# Side-chain changes in a minibinder against a bacterial cysteine-rich domain

The surface covered by the binder lay on a cysteine-rich domain-containing protein from a Deltaproteobacteria bacterium. It comprised an exposed strand edge near the target's N terminus and the helices on either side. The 71-residue minibinder laid its first strand along that edge and flanked it with its first and third helices.

Target sequence: MFKEAGVSHIVTSDPHSFYSFTHEYPEWGNRVRVQHYAQFINDLIRDGKLTLRSEMKKRVTYHDPCYLGRHSGVFEEPRELIGQIPGVDLVEMENAKEDSNCCGMGGGRMWMEPPKGLLSSQVIAEKRVEQALDTKAEVLLTACPFCNITLSDAIKSMEKEGSIKVMDITELICSSLQ

Starting binder sequence: SMARVMRRAIRESGEPIVFIPPEDQREVQRALLDGAAVVVVPADPARPEPIDVLARRVVREFRAVQRRRRQ

A model of the two together, with the target as the first chain:
């Protein structure tokens, strides 16, 4: 399908699309490159095609989205990307990388309502926010729009908006491009 | 803003890129129509479309962009 049409490179902003494309297309001897945006931007910086200039003196922590991290094995490239932002101090949460809990958004299309017997997305997100607060980071970074919404809502419900803010990695990158 | 970052990144890559943005980011969509970028918006994050439906939309949009550039 993609190869026949001349589609050679797909970049996703969400881990679920990344997981779906990478699991379906490698099996066919695939020549279509599929990347999450964090991998794509990291490669460009490594290749000297994109330069981050402005210093961002911020203490940050990172939440591994489950479909990028645990399910797809992508842990280091988002951290490498964060490390390319001048002045950023990345501090890991207690449960990071392989040990990271999901934000509670498992199960695809119906992930907003967890199966019975599991904690709600909000309870799971609030526990994650507590872990982020323990690092004393001022910014909780993620690479997933669903995680961003869920974690931001949790911060608001916990009345911690003055203590920590959820951001997509591209928001910090945008400030540093200048 | 993801839109500004991705527009710059896609331009600097020098490749035809299909980008799949977060849903309901019309600024990202408009910013990425220049150059080699093909923007394909997911239908609904609460009810994601099947991957094969999204893949067919990717091909359709890519071919449409290629046709416009050949004119």
């Amino acid at each position: 399908m993609f190869k026949e049409a001349g589609v050679s490179h797909i970049v996703t902003s969400d881990p679920h699309s990344f997981y779906s494309f990478t699991h379906e297309y490698p099996e066919w001897g695939n020549r279509v490159r599929v990347q999450h945006y964090a991998q794509f931007i990291n490669d460009l910086i490594r290749d000297g095609k994109l330069t981050l200039r402005s210093e961002m003196k911020k203490r940050v922590t990172y939440h591994d989205p489950c479909y990028l991290g645990r399910h797809s094995g992508v842990f280091e490239e988002p951290r490498e990307l964060i490390g390319q932002i001048p002045g950023v101090d990345l501090v890991e949460m207690e449960n990071a990388k392989e040990d990271s809990n999901c934000c509670g958004m498992g199960g695809g299309r119906m992930w907003m309502e967890p199966p019975k017997g599991l904690l709600s997305s909000q309870v799971i997100a609030e526990k994650r926010v507590e872990q982020a607060l323990d690092t004393k980071a001022e910014v909780l970074l993620t690479a997933c729009p669903f995680c961003n919404i869920t974690l931001s809502d949790a911060i608001k419900s916990m009345e911690k908006e003055g203590s920590i803010k959820v951001m997509d990695i591209t928001e910090l990158i945008c400030s540093s491009l200048q | 803003s993801m839109a500004r970052v991705m527009r710059r990144a896609i331009r600097e890559s020098g490749e035809p890129i299909v980008f799949i943005p977060p849903e309901d980011q019309r600024e990202v969509q408009r910013a990425l129509l220049d150059g080699a970028a093909v923007v394909v918006v997911p239908a609904d994050p609460a009810r994601p479309e099947p991957i094969d439906v999204l893949a067919r939309r990717v091909v359709r949009e890519f071919r449409a962009v290629q046709r416009r550039r050949r004119q």

All structures and binding outcomes here were predictions, with no experimental affinity data behind them. Each candidate was made from, and compared with, the best design up to that point, called the working design. Mutations always refer to the binder.

## P48A

Computed binding went down with P48A. Neither proline nor alanine at this loop position held a steady contact, yet the binder shifted, and its Ile17 lost packing against target His9 and Val11. Proline restricts the backbone, so its removal may have loosened the loop. The starting design was retained.

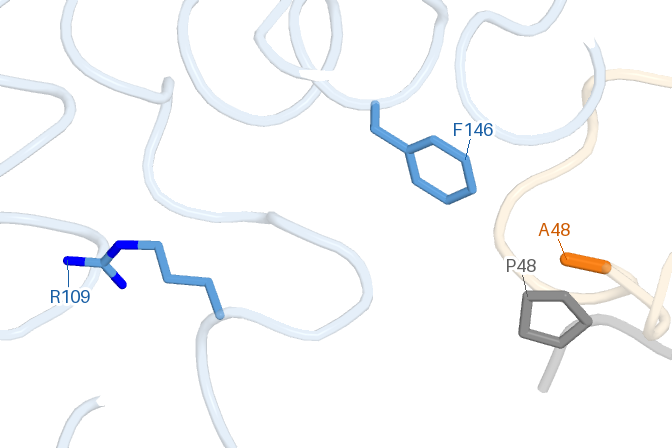
P48A near target Arg109 and Phe146, with the old side chain gray, the new one orange and target residues blue. These views use one predicted model apiece and draw its polar contacts as dashes; some don't hold up in repeat predictions, and the text doesn't count them.

## A55L

A55L sent computed binding sharply down, and it was discarded. Ala55, in the binder's third helix, had rested against target Phe2, whereas the leucine version could not be placed on the target with confidence. The larger side chain probably lacked room, although that could not be confirmed without a reliable structure.

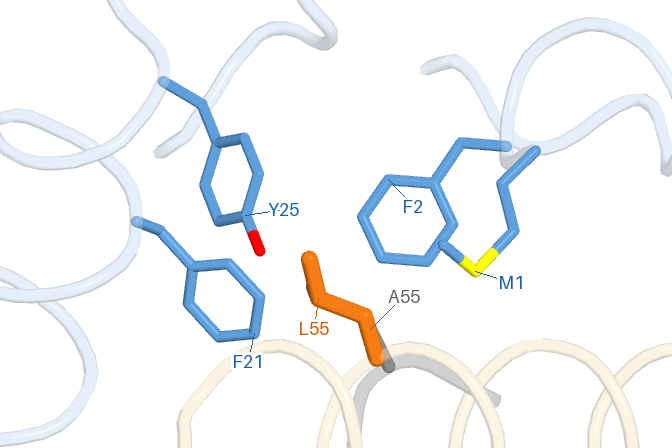
A55L with target Met1, Phe2, Phe21 and Tyr25.

## I20L, P48I and E49M

Together, I20L, P48I and E49M brought computed binding far down and were dropped. In the binder's first strand, Ile20 had packed against target Ile10, Thr12 and Phe21 and formed backbone hydrogen bonds with Val11 and Ser13. Leu20 kept none of these steadily, while loop positions 48 and 49 had no stable contacts before or after. Isoleucine, branched next to the backbone, generally suits strands better than leucine, but the loop mutations may also have contributed.

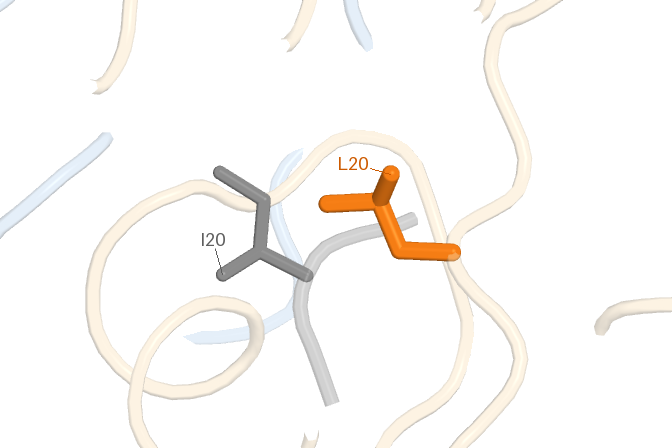
I20L, with the old binder laid onto the new pose and no target residue close enough to draw.

## P21M

With P21M, computed binding went up, making this the working design. Both residues, in the binder's first strand, only grazed target Ser13, so the contacts did not explain the gain. Methionine restores the backbone NH that proline lacks and may have let the strand adopt a more regular shape.

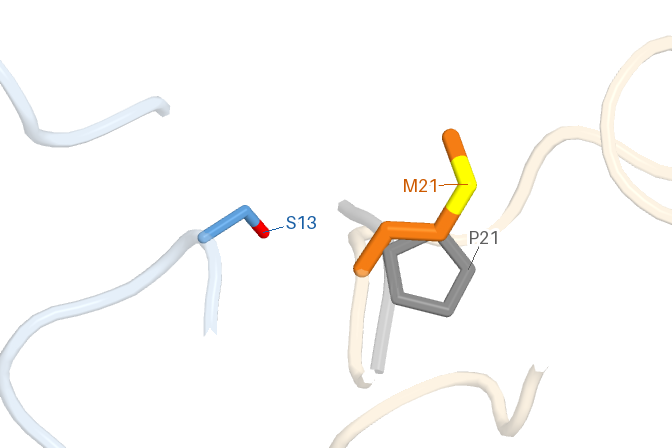
P21M beside target Ser13.

## I20Q, I51T and V59L

A steep fall in computed binding followed I20Q, I51T and V59L. Gln20 preserved the strand pairing and hydrogen-bonded to target Ser17, but gave up packing on Ile10. In the third helix, Thr51 lost isoleucine's contact with target Phe21 while gaining a hydrogen bond to Glu24, and Leu59 no longer touched target Ala5. No single mutation could be blamed, but the new polar bonds seemed poor compensation for lost hydrophobic packing. None was kept.

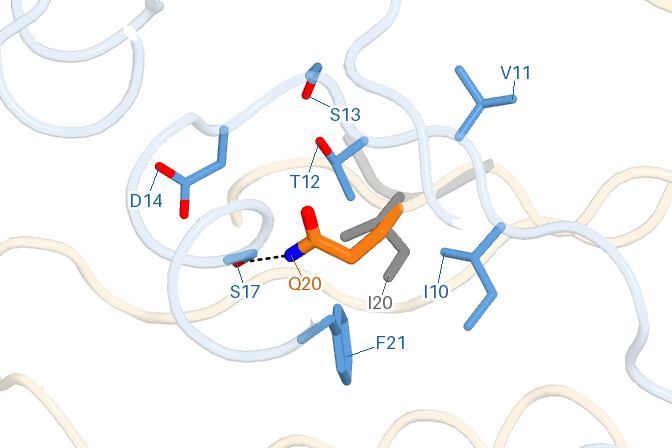
I20Q with target Ile10, Val11, Thr12, Ser13, Asp14, Ser17 and Phe21.

## E12A and A43I

The pair E12A and A43I took computed binding up and joined P21M in the working design. Ala12, in the first helix, lay against target Lys49 as glutamate had. Ile43, in the second strand, reached target Asp14, which alanine had not steadily touched. Nearby, binder Pro45 gained packing on target Pro145 and Ile149, and binder Pro48 on Phe146. The larger residue at 43 may have helped seat this loop, though neither mutation was tested alone.

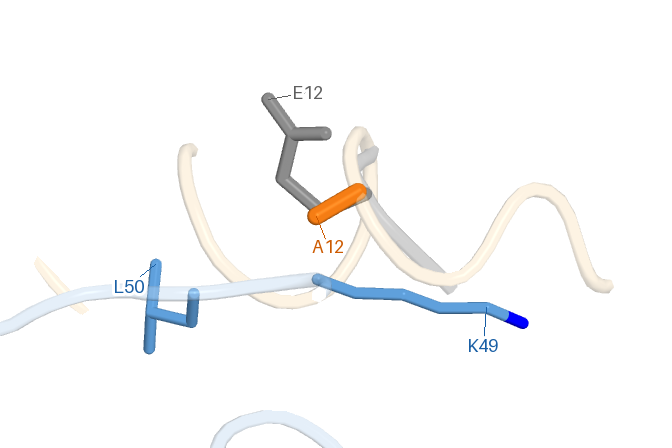
E12A near target Lys49 and Leu50.

## V18Y and P48L

Computed binding dropped heavily under V18Y and P48L, and both were set aside. Tyr18 kept valine's strand pairing and its packing on target Val7 and Ile10, while Leu48 added target Met105 to the loop's contact with Phe146. However, the binder moved, separating its Ile43 from target Asp14 and its Pro45 from target Pro145. Either the bulky ring or the loss of proline's rigidity could have disturbed the fit.

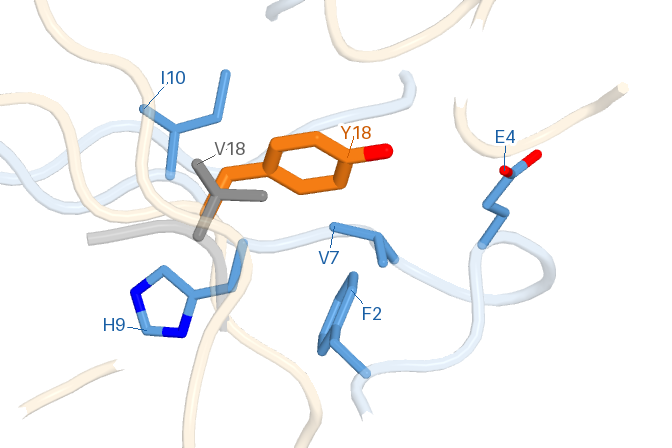
V18Y with target Phe2, Glu4, Val7, His9 and Ile10.

## M21P and F62Y

M21P and F62Y left computed binding essentially level, so the working design stood. The restored Pro21 only brushed target Ser13, like methionine. In the third helix, Tyr62 retained phenylalanine's packing on target Ala5, Gly6 and Val7 and added a hydrogen bond to the Gly6 backbone. That bond might have offset the return of proline, but the two effects were not separated.

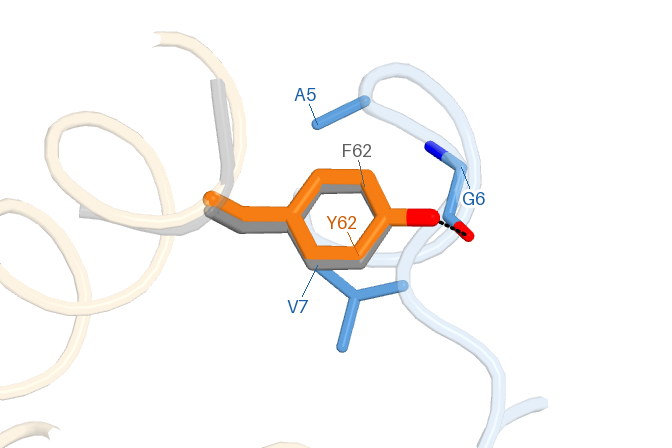
F62Y with target Ala5, Gly6 and Val7.

## V53A, F62Y and R63E

There was no appreciable change in computed binding with V53A, F62Y and R63E, and they were not adopted. All lay in the third helix, where position 53 had no steady target contact and position 63 only skimmed target Ala5 with either charge. Tyr62 again bonded to the target Gly6 backbone, without evident net benefit.

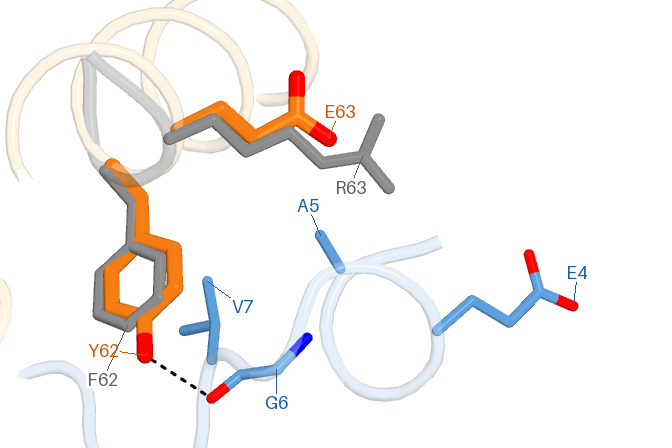
F62Y and R63E near target Glu4, Ala5, Gly6 and Val7.

## V18N

On its own, V18N drove computed binding far down and was rejected. Asn18 maintained the backbone hydrogen bonds to target His9 and Val11 and still touched Ile10, but lost valine's packing on Val7. Contacts of binder Pro48 with target Phe146 and binder Ile51 with target Trp28 also disappeared. Strand pairing alone thus appeared insufficient, and a polar amide was probably ill suited to this hydrophobic patch.

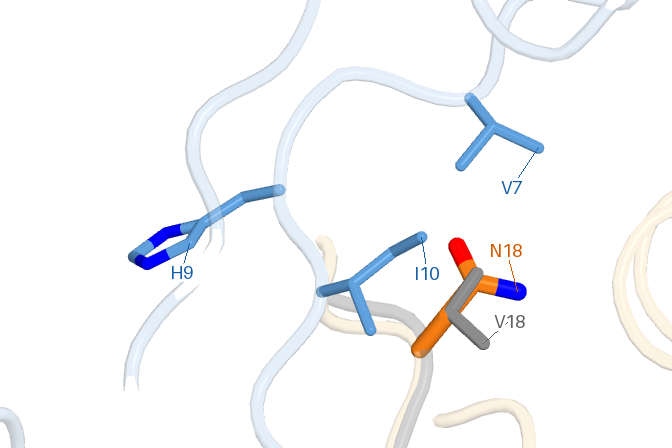
V18N with target Val7, His9 and Ile10.

## A12Y and P45M

When A12Y and P45M were combined, computed binding went down, and neither was retained. Tyr12 lost alanine's contact with target Lys49, and the same helix lost contacts with target Ser13, Thr170 and Cys174. In the loop, Met45 touched target Pro145, Phe146 and Ile149 just as proline had. The visible damage lay along the first helix, hinting that tyrosine fitted badly, although a more flexible loop could have shared responsibility.

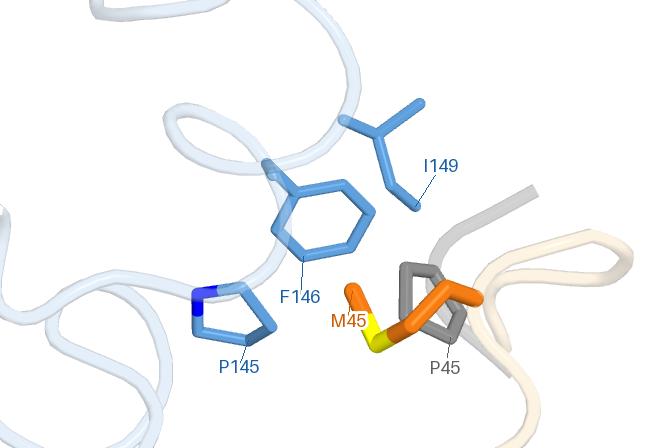
P45M with target Pro145, Phe146 and Ile149.

## R11L, V53A and F62Y

Computed binding held about steady with R11L, V53A and F62Y, leaving the working design unchanged. Helical positions 11 and 53 had no lasting target contact with either side chain, which probably explained their tolerance. Tyr62 once more added its hydrogen bond to target Gly6, to little apparent effect.

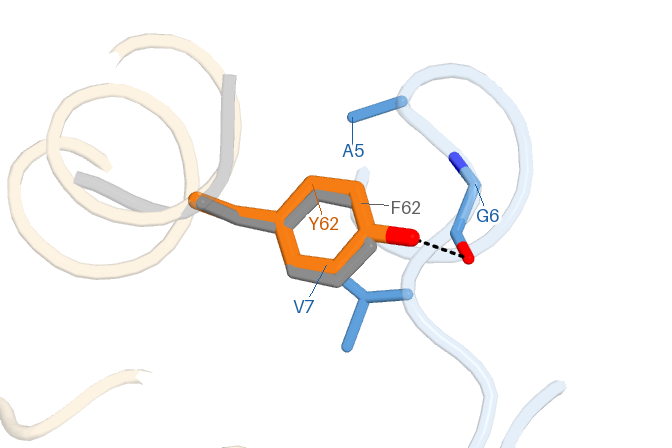
F62Y beside target Ala5, Gly6 and Val7.

## M2A and E15Q

M2A and E15Q moved computed binding down and were not carried forward. Met2, at the start of the first helix, had packed on target Ser13 and Thr170, whereas the short alanine held no steady contact. In the following loop, Gln15 lost glutamate's hydrogen bond to target His9 and merely grazed Ser8. Binder Val5 and Met6 also parted from target Leu177 and Phe40, respectively, suggesting that either mutation or both had unsettled the helix.

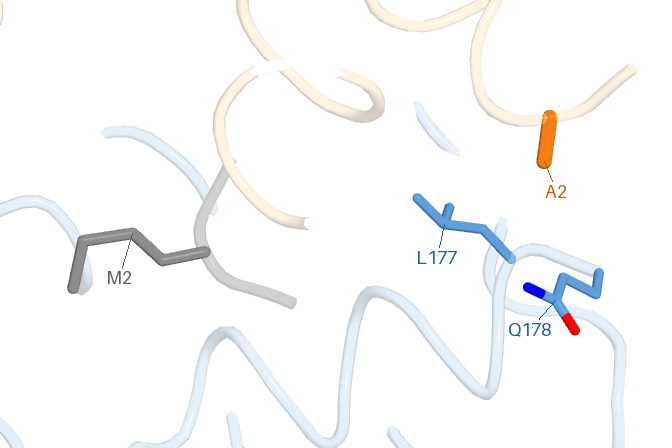
M2A near target Leu177 and Gln178, with the old binder laid onto the new pose.

## L33E, A37P and F62Y

Computed binding went up with L33E, A37P and F62Y, and all were taken into the working design. Position 33, in the second helix, and position 37, in a loop, had no steady target contact before or after. Tyr62 formed its usual bond to target Gly6, while binder Arg8 and Ser13 gained packing on target Leu177 and Leu44, respectively. Because earlier candidates containing F62Y had not improved, its hydrogen bond could not simply be credited. Glu33 and Pro37 may have stabilized the binder's own fold.

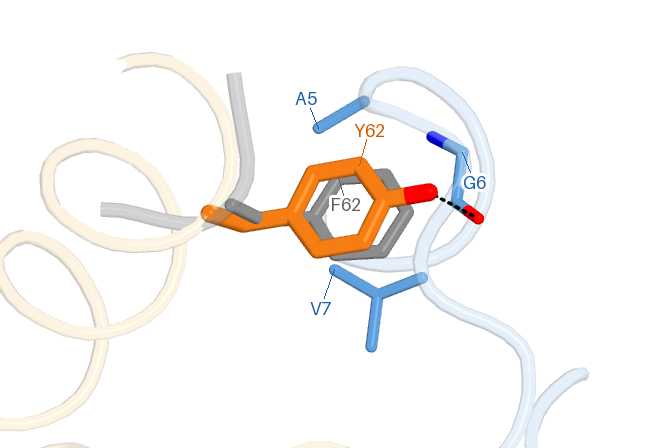
F62Y against target Ala5, Gly6 and Val7.

## I17L, P45E and Y62E

The combination of I17L, P45E and Y62E pushed computed binding a long way down and was discarded. Leu17, in the first strand, preserved isoleucine's packing on target His9, Val11 and Phe40. Glu45, however, lost the loop's hold on target Pro145, Phe146 and Ile149, Glu62 lost tyrosine's contacts with target Ala5, Gly6 and Val7, and the binder shifted. Placing charges against these nonpolar patches was the likeliest cause, though the mutations were not isolated.

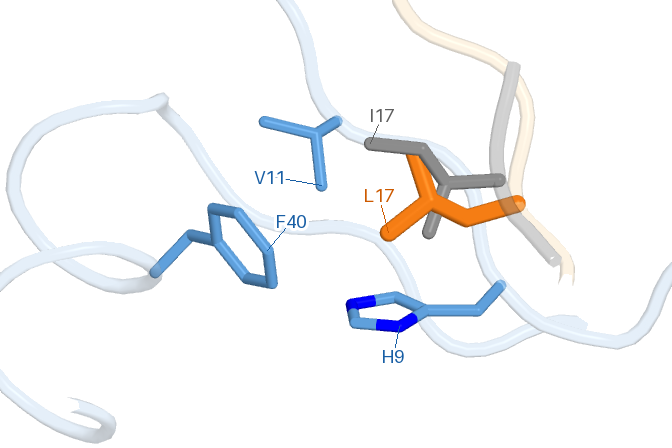
I17L with target His9, Val11 and Phe40.

## The design carrying E12A, P21M, L33E, A37P, A43I and F62Y

The best design overall was the one completed by L33E, A37P and F62Y. Its computed binding was far above that of the starting design, and its interface was predicted with confidence.

Final binder sequence: SMARVMRRAIRASGEPIVFIMPEDQREVQRALEDGAPVVVVPIDPARPEPIDVLARRVVREYRAVQRRRRQ

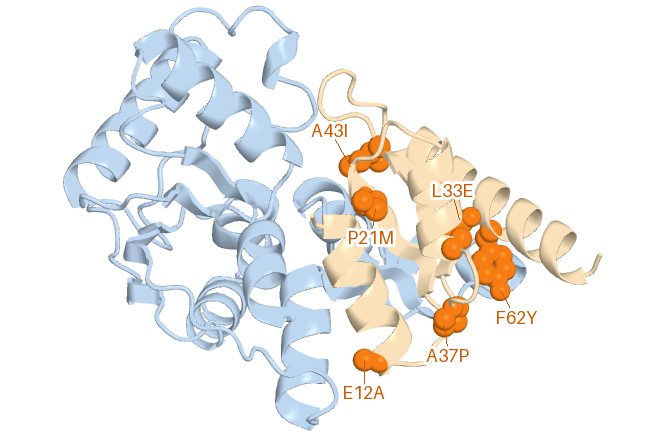
The final complex, with the target pale blue, the binder pale orange and side chains that differ from the start shown as orange spheres.

## What the predictions favored on this target

The predictions favored a binder strand paired with target His9, Val11 and Ser13, carrying compact, branched hydrophobic residues. Binder Val18 had the clearest support, and every candidate that replaced Ile20 fared much worse. Methionine was preferred to proline at position 21.

In the first helix, the favored arrangement placed Met2, Val5 and Met6 against the target surface around Phe40 and Thr170, with a small residue at 12 and glutamate at nearby position 15, which finally formed a salt bridge with target Arg33. The third helix presented hydrophobic Ile51 and Val59, a small Ala55 against target Phe2, and an aromatic ring at 62. Between the second strand and that helix, Ile43 reached target Asp14, while Pro45 and Pro48 covered the patch around target Phe146.

The predictions argued most directly against enlarging Ala55, making Val18 polar or replacing Pro48. Evidence from combined mutations also discouraged charges at 45 and 62, bulk at 12 and 18, and shortening Met2. Added hydrogen bonds did not reliably raise computed binding, and the favored designs were those that kept their hydrophobic packing close.